The starting design is a 63-residue minibinder, two helices joined by a loop, lying across the strands and a neighbouring helical stretch of its target, a bacteriophage phiJL001 Gp84 C-terminal domain-containing protein from Alphaproteobacteria. All structures and binding effects described here come from computational prediction, not from experiment.

Target sequence: MTFAAHEESRFRGEPVDLYLFRYGSAANAFFAYTDAERAITVGGIQYEPTTIKRGNFQSSGTLDKQTLTVNTPINTGISNLFRVYPPGQVVSLVIRQGHANDDDNQFLVIWSGRVLSCERDGSEAALSCESSATSMKRSMLRRNYQLSCPHVLYGPECRANKLAATSQHQIISLTGTRVTLQDGWSGSTPPAKYVGGMIEWSVGGNKEQRTILNVYDDKTLSLAGPTTGLIAGQQIDVIKGCNHFWTFNSDGTTNEAQTDCISVHNNANNYGGDPWIPTENPINKNPFN

Starting binder: SILMDQIQMVMEEMIFEMRNVIILILNDEDGGGKEENMKLMRMMLRYLYHYHMHRIRQIIKNH

Backbone model:
């Protein structure tokens, strides 16, 4: 008797849950279980029948206090992982749900999060889990999350190569706190990349330094403070700046040209902001090894 | 194809998690002002976007 002719009936059959635990970045670093009586394959992953149960959960409300408990037999791979698994390694959990008699094999995500702990008792393991949103909110509040780099440019944390970013240029004219340089003085580097940088010069054997607040007309530097000892015709050091910001394209990829730490200084490894990091530094961990 | 199915599964996880972030932040009774909550939500959604896009790139690389 075909059940398909009555797919619009009141009941589709018993709900079937798929549990996917991931414990590493390798393609095979997972355990996949189902509470169905037989194996189910979805997305190239085979979910093995297991006596696995979960509590009820809410996707809203006071999520900070809610955990999901998942019970498995003690002898499962996921249970054994927590016996030898060092603290701090993230184990994610995604639960999908479908129906036993659904010919379309449709399994929708109903829960996503991470395993916090495993309590082993006799023949069972009880996994305490929290949602992704709750875990991420805690992490971001704890880390004092920020998009901009707090490091002092060329300072001990930044470590950008100041000498490589410095060039000498002649002052054509000087008016107040504005210094005008020759046309094309910045070469292949856009003049705007010097904003937040500085000029340096010597007065009586002492080195003077002023921050570049702005660049007008591609050649006029507006300085933060007095220009004591500067005169027209003088050679000065002009040092590139940094926008202290990790810039993204509309598709979410890094805009390297507008991320001065990368494009101006080749210094991404020392960027002090945290534009986003899943569990690892995106510069050093993702495709970067 | 298996490749497209794997990508679709990651996209579904991302959309689900983004919805949960929005629900969490809009229901945050202990949060700061509206501006601070919207900043936090933007950072969390940006985190999720880049995390799952990285996963998709790895799936394609390993295919």
């Amino acid at each position: 008797m075909t059940f398909a002719a009555h797919e619009e009936s009141r009941f589709r059959g018993e709900p079937v849950d798929l549990y996917l635990f991931r414990y590493g970045s390798a393609a095979n670093a997972f355990f996949a279980y189902t509470d169905a009586e037989r194996a189910i394959t979805v997305g190239g992953i085979q979910y093995e029948p297991t006596t696995i149960k979960r509590g009820n959960f809410q996707s809203s409300g006071t999520l900070d206090k809610q955990t999901l408990t998942v019970n498995t037999p003690i002898n499962t791979g996921i249970s054994n992982l927590f016996r030898v698994y060092p603290p701090g390694q993230v184990v994610s959990l995604v639960i999908r749900q479908g129906h036993a008699n659904d010919d379309d094999n449709q399994f929708l995500v109903i829960w996503s999060g991470r395993v916090l702990s495993c309590e082993r008792d006799g023949s069972e393991a009880a996994l305490s889990c929290e949602s992704s949103a709750t875990s991420m909110k805690r992490s971001m509040l704890r880390r004092n999350y920020q998009l901009s780099c707090p490091h002092v440019l060329y300072g001990p944390e930044c470590r950008a190569n100041k000498l490589a970013a410095t060039s000498q240029h002649q002052i054509i004219s000087l008016t107040g706190t504005r210094v005008t340089l020759q046309d094309g003085w910045s070469g292949s580097t856009p003049p705007a990349k010097y904003v937040g940088g500085m000029i340096e010069w010597s007065v009586g054997g002492n080195k003077e330094q002023r921050t570049i607040l702005n660049v007008y007309d591609d050649k006029t530097l507006s300085l933060a403070g007095p220009t004591t000892g500067l005169i027209a015709g003088q050679q000065i050091d002009v040092i590139k700046g940094c926008n202290h910001f990790w810039t993204f394209n509309s598709d979410g990829t890094t805009n390297e040209a507008q991320t001065d730490c990368i494009s101006v200084h080749n210094n991404a490894n020392n960027y002090g902001g945290d534009p986003w990091i899943p569990t690892e530094n995106p510069i050093n961990k993702n495709p970067f090894n | 194809s298996i490749l497209m199915d794997q990508i679709q599964m990651v996209m579904e996880e991302m959309i689900f998690e983004m919805r949960n972030v929005i629900i969490l932040i809009l229901n945050d009774e202990d949060g700061g002002g509206k501006e601070e909550n919207m900043k936090l939500m933007r950072m969390m959604l940006r985190y999720l976007y880049h995390y799952h896009m990285h996963r998709i790139r790895q799936i394609i690389k390993n295919h």

On the binder's first helix, M9, E13, F16 and E17 meet the target's strands around R96 and V109 to S112. Further along, L24 and the loop residue D28 reach target K137, while L40, M44, Y47 and L48 of the second helix cover target M136 and M140. Each step edits the best design so far, which I call the reference.

Step 1 scores E12D, E17Q, L40P and Y51W against the starting design, and predicted binding is far worse. The variant cannot be placed reliably, so only the old contacts guide us. E17 hydrogen-bonds to target S112 and L40 lies against target K137, M140 and L141, whereas E12 and Y51 are marginal. Proline probably disrupts the second helix, though its effect is not isolated.

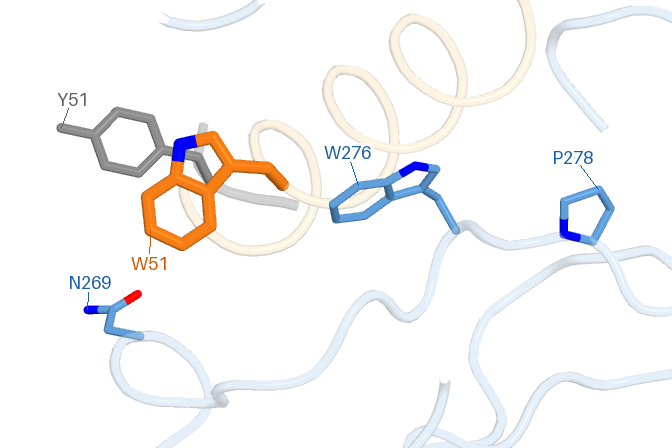
Y51W near target N269, W276 and P278, with the old side chain gray, the new one orange and target residues blue. Each close-up shows one of several predicted models, with close polar atoms joined by dashes; the text follows the consensus of the predictions, so the two can differ.

If I2L, L24Y, M44F and H50W were made, as in step 2, binding would probably be severely compromised. No convincing complex emerges. L24 and M44 both rest against target K137, where rigid rings may fit poorly, and replacing H50 puts its hydrogen bond to the backbone of target G252 at risk.

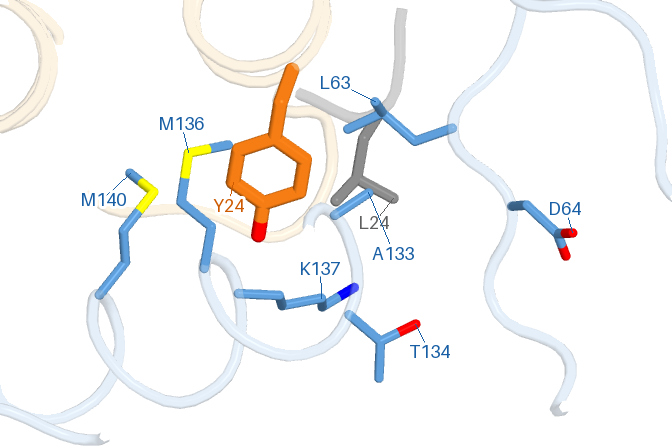
L24Y beside target A133, T134 and K137.

Applied in step 3, D5K, M9Q, F16L and D28S are predicted to be highly detrimental, again leaving the binding mode uncertain. Glutamine puts a polar group where M9 meets target V42, leucine offers less surface than F16 to target V109 through S112, and serine cannot keep the salt bridge from D28 to target K137. Any of these could contribute.

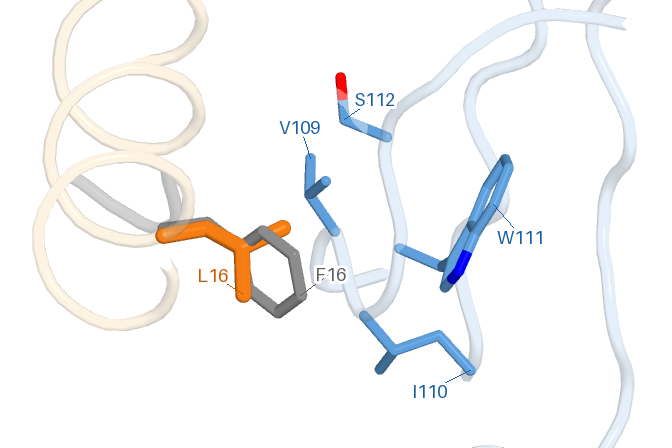
F16L against target V109, I110, W111 and S112.

Step 4 compares Q8K, V21F, L24M and M43R with the reference, still the starting design, and computed binding is better. V21 only grazes the target, but F21 reaches target M136 and K137. M24 keeps the leucine's partners and adds target D64 and T134. Neither K8 nor R43 makes a consistent contact.

The binder also shifts, bringing I25 onto target K137 and M140 as L40 and M44 leave that lysine and Y47 leaves that methionine. Fuller packing by the first helix is a plausible explanation, although no single edit can take the credit. All four are carried forward.

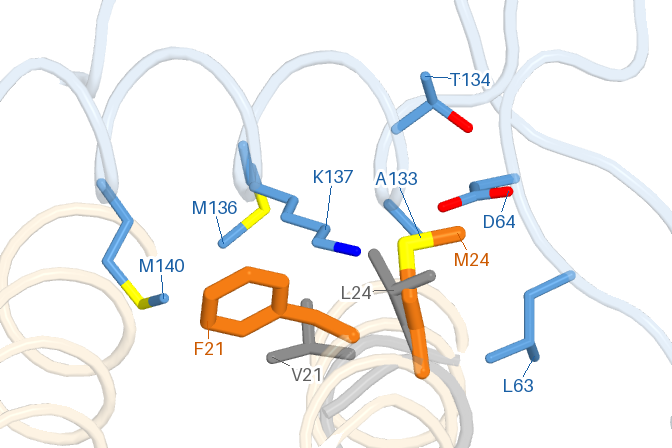
L24M and V21F among target D64, A133, T134, M136 and K137.

With G31I alone, step 5, binding would probably improve. The loop glycine has no side chain to offer, while isoleucine settles against target L141. The binder moves and a salt bridge from E12 to target R96 is lost, but the added hydrophobic contact apparently outweighs that. I31 joins the reference.

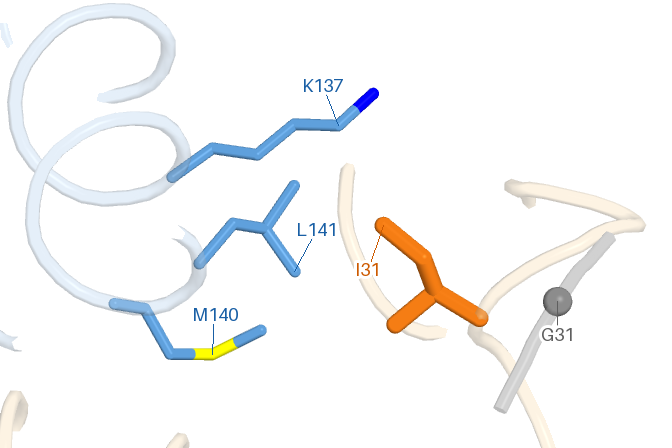
G31I near target K137, M140 and L141, with the old binder superposed on the new pose.

In step 6, E13D, E17Y, L40P and R57I are predicted to harm binding greatly. There is no dependable pose to interpret. Aspartate may be too short to reproduce the salt bridge from E13 to target R96, tyrosine may crowd the site where E17 bonds to target S112, and proline again threatens the second helix.

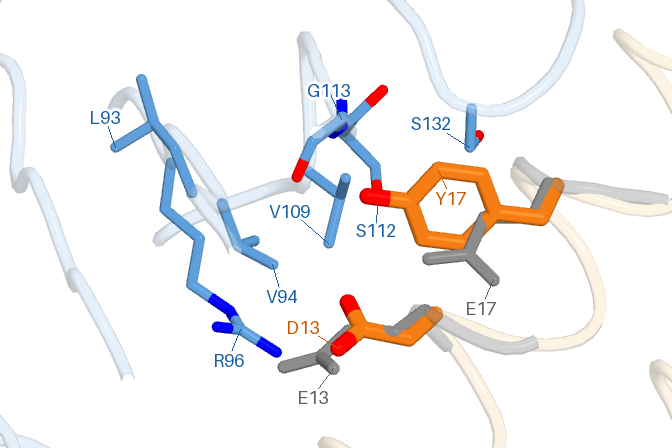
E13D and E17Y near target V94, R96 and S112, with the variant superposed on the earlier pose.

Step 7 weighs M9Y, E13W, I23Y and M53V against the reference, and modelled binding is much worse. The variant has no well-defined placement. M9 and E13 both engage target R96, so large aromatics there could crowd the arginine, and tryptophan removes its charge partner. I23 and M53 have little or no contact to lose.

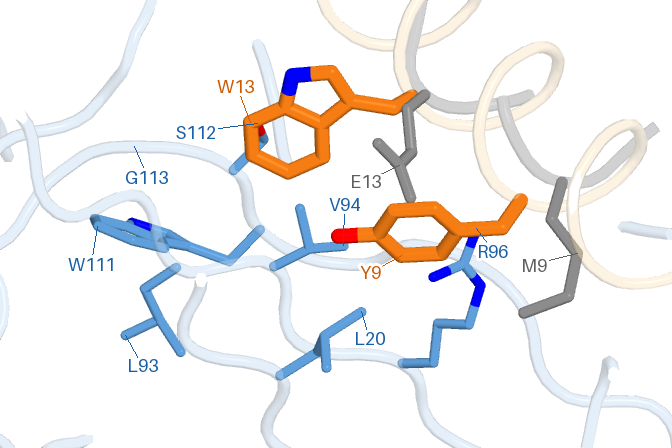
E13W and M9Y near target V94, R96 and W111, with the variant overlaid on the earlier pose.

If the reference took F21I, M24D, Y47F and H54R, as in step 8, binding would be expected to suffer badly. I21 touches target A133 and M136 but lacks the ring's reach to K137. D24 forms a salt bridge with that lysine in place of the methionine's packing, and I25 slips off it too. F47 gains target M136 and M140 while losing P278, and R54 hydrogen-bonds to target H151. My reading is that these gains do not repay the lost nonpolar cover around target K137.

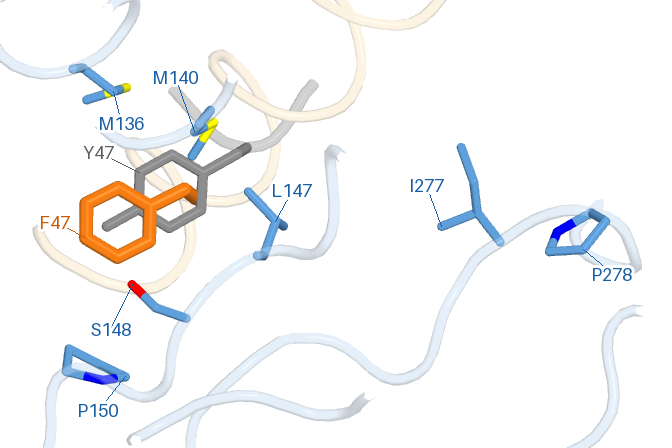
Y47F among target M136, M140, L147 and P278.

Step 9 applies I25Y, L40M, M44L and R55E, with a strongly detrimental predicted effect. M40 and L44 keep their predecessors' partners, and E55 removes a positive charge near target R22, which ought to help. Y25, however, loses the isoleucine's hold on target K137 and M140, and F21 slides from that lysine to M140. Packing around target K137 is again a suspect.

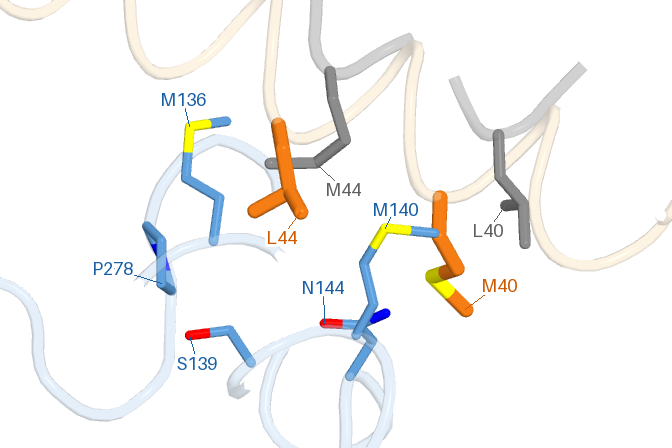
M44L and L40M beside target M136 and M140.

Step 10 sets I25W, D28R, R43E and M44Y against the reference, and binding is predicted to be far poorer. With no trustworthy pose, I can only infer why. Arginine replaces the acid paired with target K137 by a like charge, and bulky rings replace I25 and M44, which both lie on target M140. R43, which by now rests on target F245, also has its charge reversed.

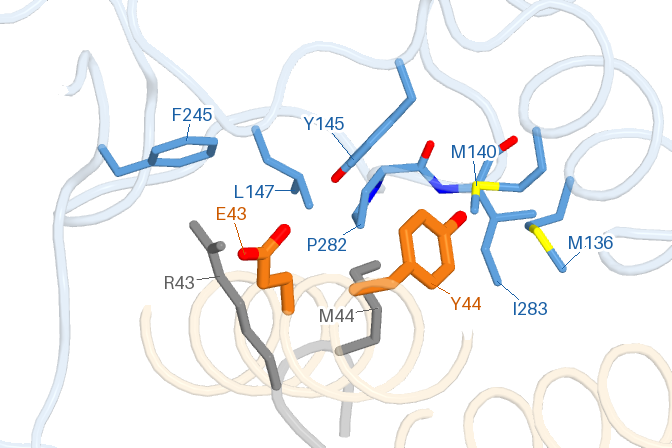
M44Y and R43E near target M136, M140 and F245.

Were E13D, I25M, R46E and R55I adopted in step 11, binding would probably be greatly weakened. The complex is again poorly defined. R46 merely brushes target N249, and R55 sits near a like charge. Shortening E13 at target R96, or losing the branched shape of I25 at target K137 and M140, seems the likelier cost.

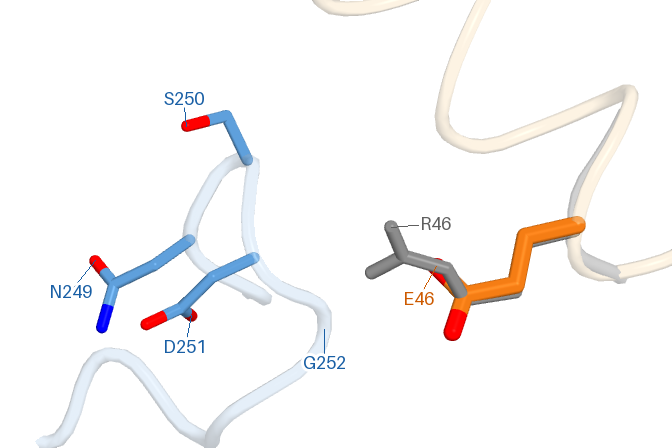
R46E near target N249, S250 and D251, with the variant overlaid on the earlier pose.

In step 12, D5E, F21V, I31G and R43M are predicted to be detrimental. The longer E5 hydrogen-bonds to the backbone of target G43, and M43 lies against target M140 and L147. But V21 hardly reaches the surface, G31 gives up target L141, and I25 disengages as the binder shifts. The loss at position 31 fits step 5, though it need not explain the whole decline.

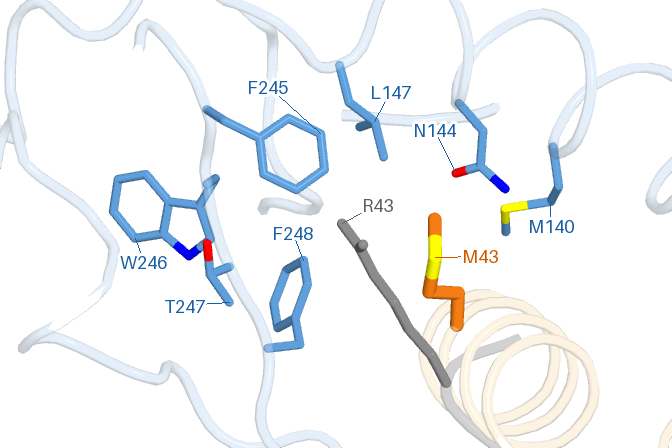
R43M among target M140, L147 and F245.

Step 13 scores L40I, M44R, Y51F and R57Q against the reference, and computed binding is worse. I40 still meets target M140, and positions 51 and 57 are peripheral. R44 keeps target M140 and hydrogen-bonds to the backbone of target S139, but loses M136. A charged group may suit this methionine patch poorly, even though the binder's N37 and M41 now join it.

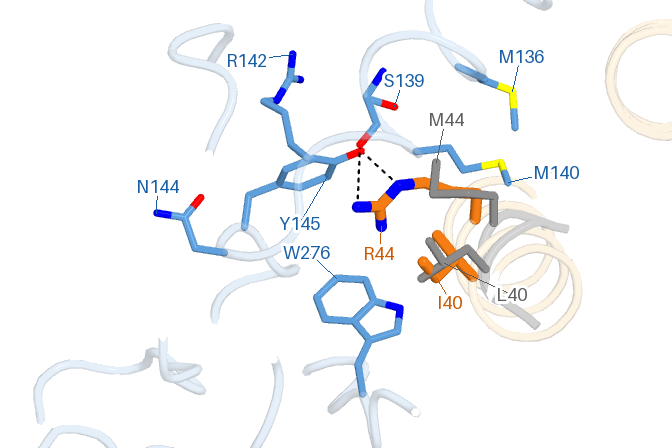
M44R and L40I beside target M136, S139 and M140.

If D5E, R46L, Y47Q and H54S were made, as in step 14, binding would probably be improved. E5 again reaches the backbone of target G43. Q47 exchanges the tyrosine's packing against target L147 and P278 for a hydrogen bond to target R143, and M44 shifts onto that arginine too. L46 and S54 make no lasting contact. The new hydrogen bonds may account for the gain, but E5 also appears in the weaker variant of step 12, so it guarantees nothing. All four edits enter the reference.

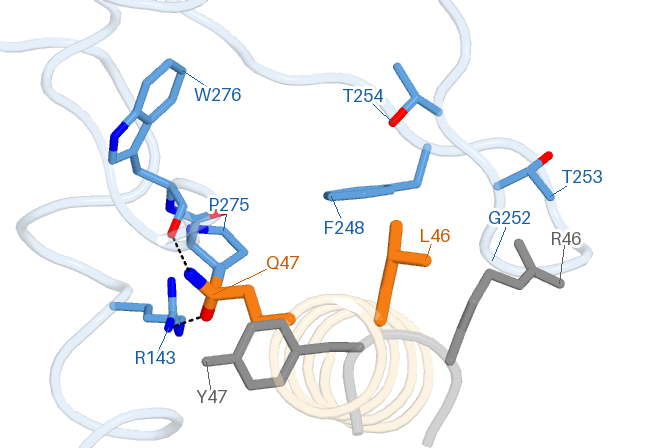
Y47Q and R46L near target R143, F248 and W276.

Applied in step 15, E13L, F16M, M24N and L40E are predicted to be very damaging. L13 touches target V94 and V109 but cannot pair with R96, and M16 loses target I110. N24 and E40 hydrogen-bond to target K137 and Y145 respectively, yet M44 and Q47 both part from target R143. The lost salt bridge and the cost of stripping water from polar groups at packing positions could both matter.

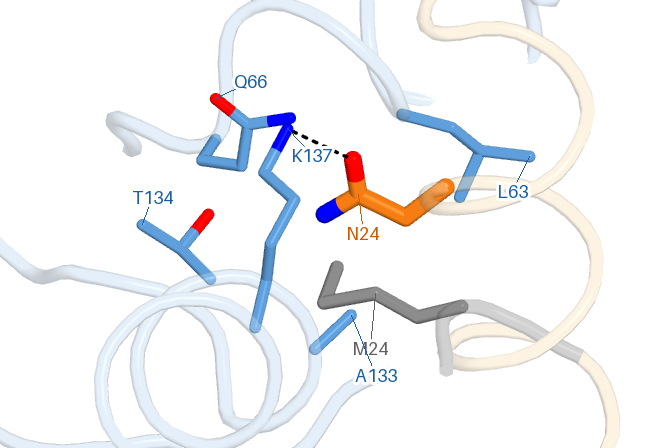
M24N beside target A133, T134 and K137.

The best design is therefore that of step 14, predicted to bind far better than the start. It carries D5E, Q8K, V21F, L24M, G31I, M43R, R46L, Y47Q and H54S.

Final binder: SILMEQIKMVMEEMIFEMRNFIIMILNDEDIGGKEENMKLMRRMLLQLYHYHMSRIRQIIKNH

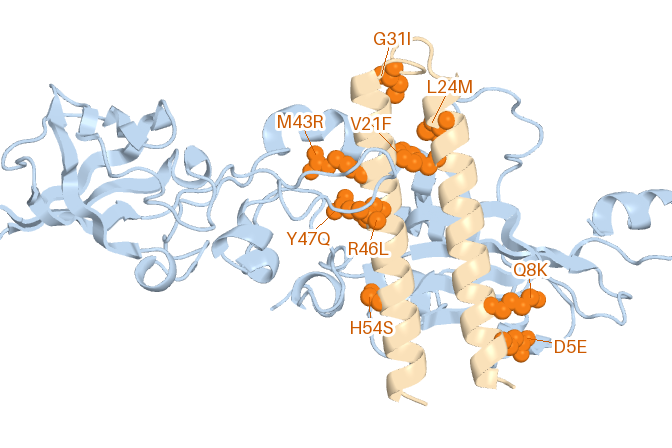
The final complex, with the target pale blue, the binder pale orange and side chains changed from the start as orange spheres.

The predictions favor a binder that holds both the target's strands and its helical patch. On the strands, that means M9 and a full-length glutamate at 13 against target R96, an aromatic F16 across target V109 to S112, and E17 bonding to target S112. On the helical patch, they favor nonpolar F21, M24 and I25 around the long side chain of target K137, with D28 meeting its charge, and L40, M44 and L48 over the target's methionines. At the edges, they favor a hydrophobic I31 on target L141, and hydrogen bonds from E5 to target G43 and from Q47 to target R143.

Only I31 is tested alone, so the other preferences are inferred from grouped edits and contacts. With that caution, the predictions argue against proline in the second helix, shortening or removing the acid at 13, losing the acid at 28, bulky aromatics at 24, 25 or 44, and polar or charged replacements at 24, 40 or 44, even when these offer a new hydrogen bond or salt bridge.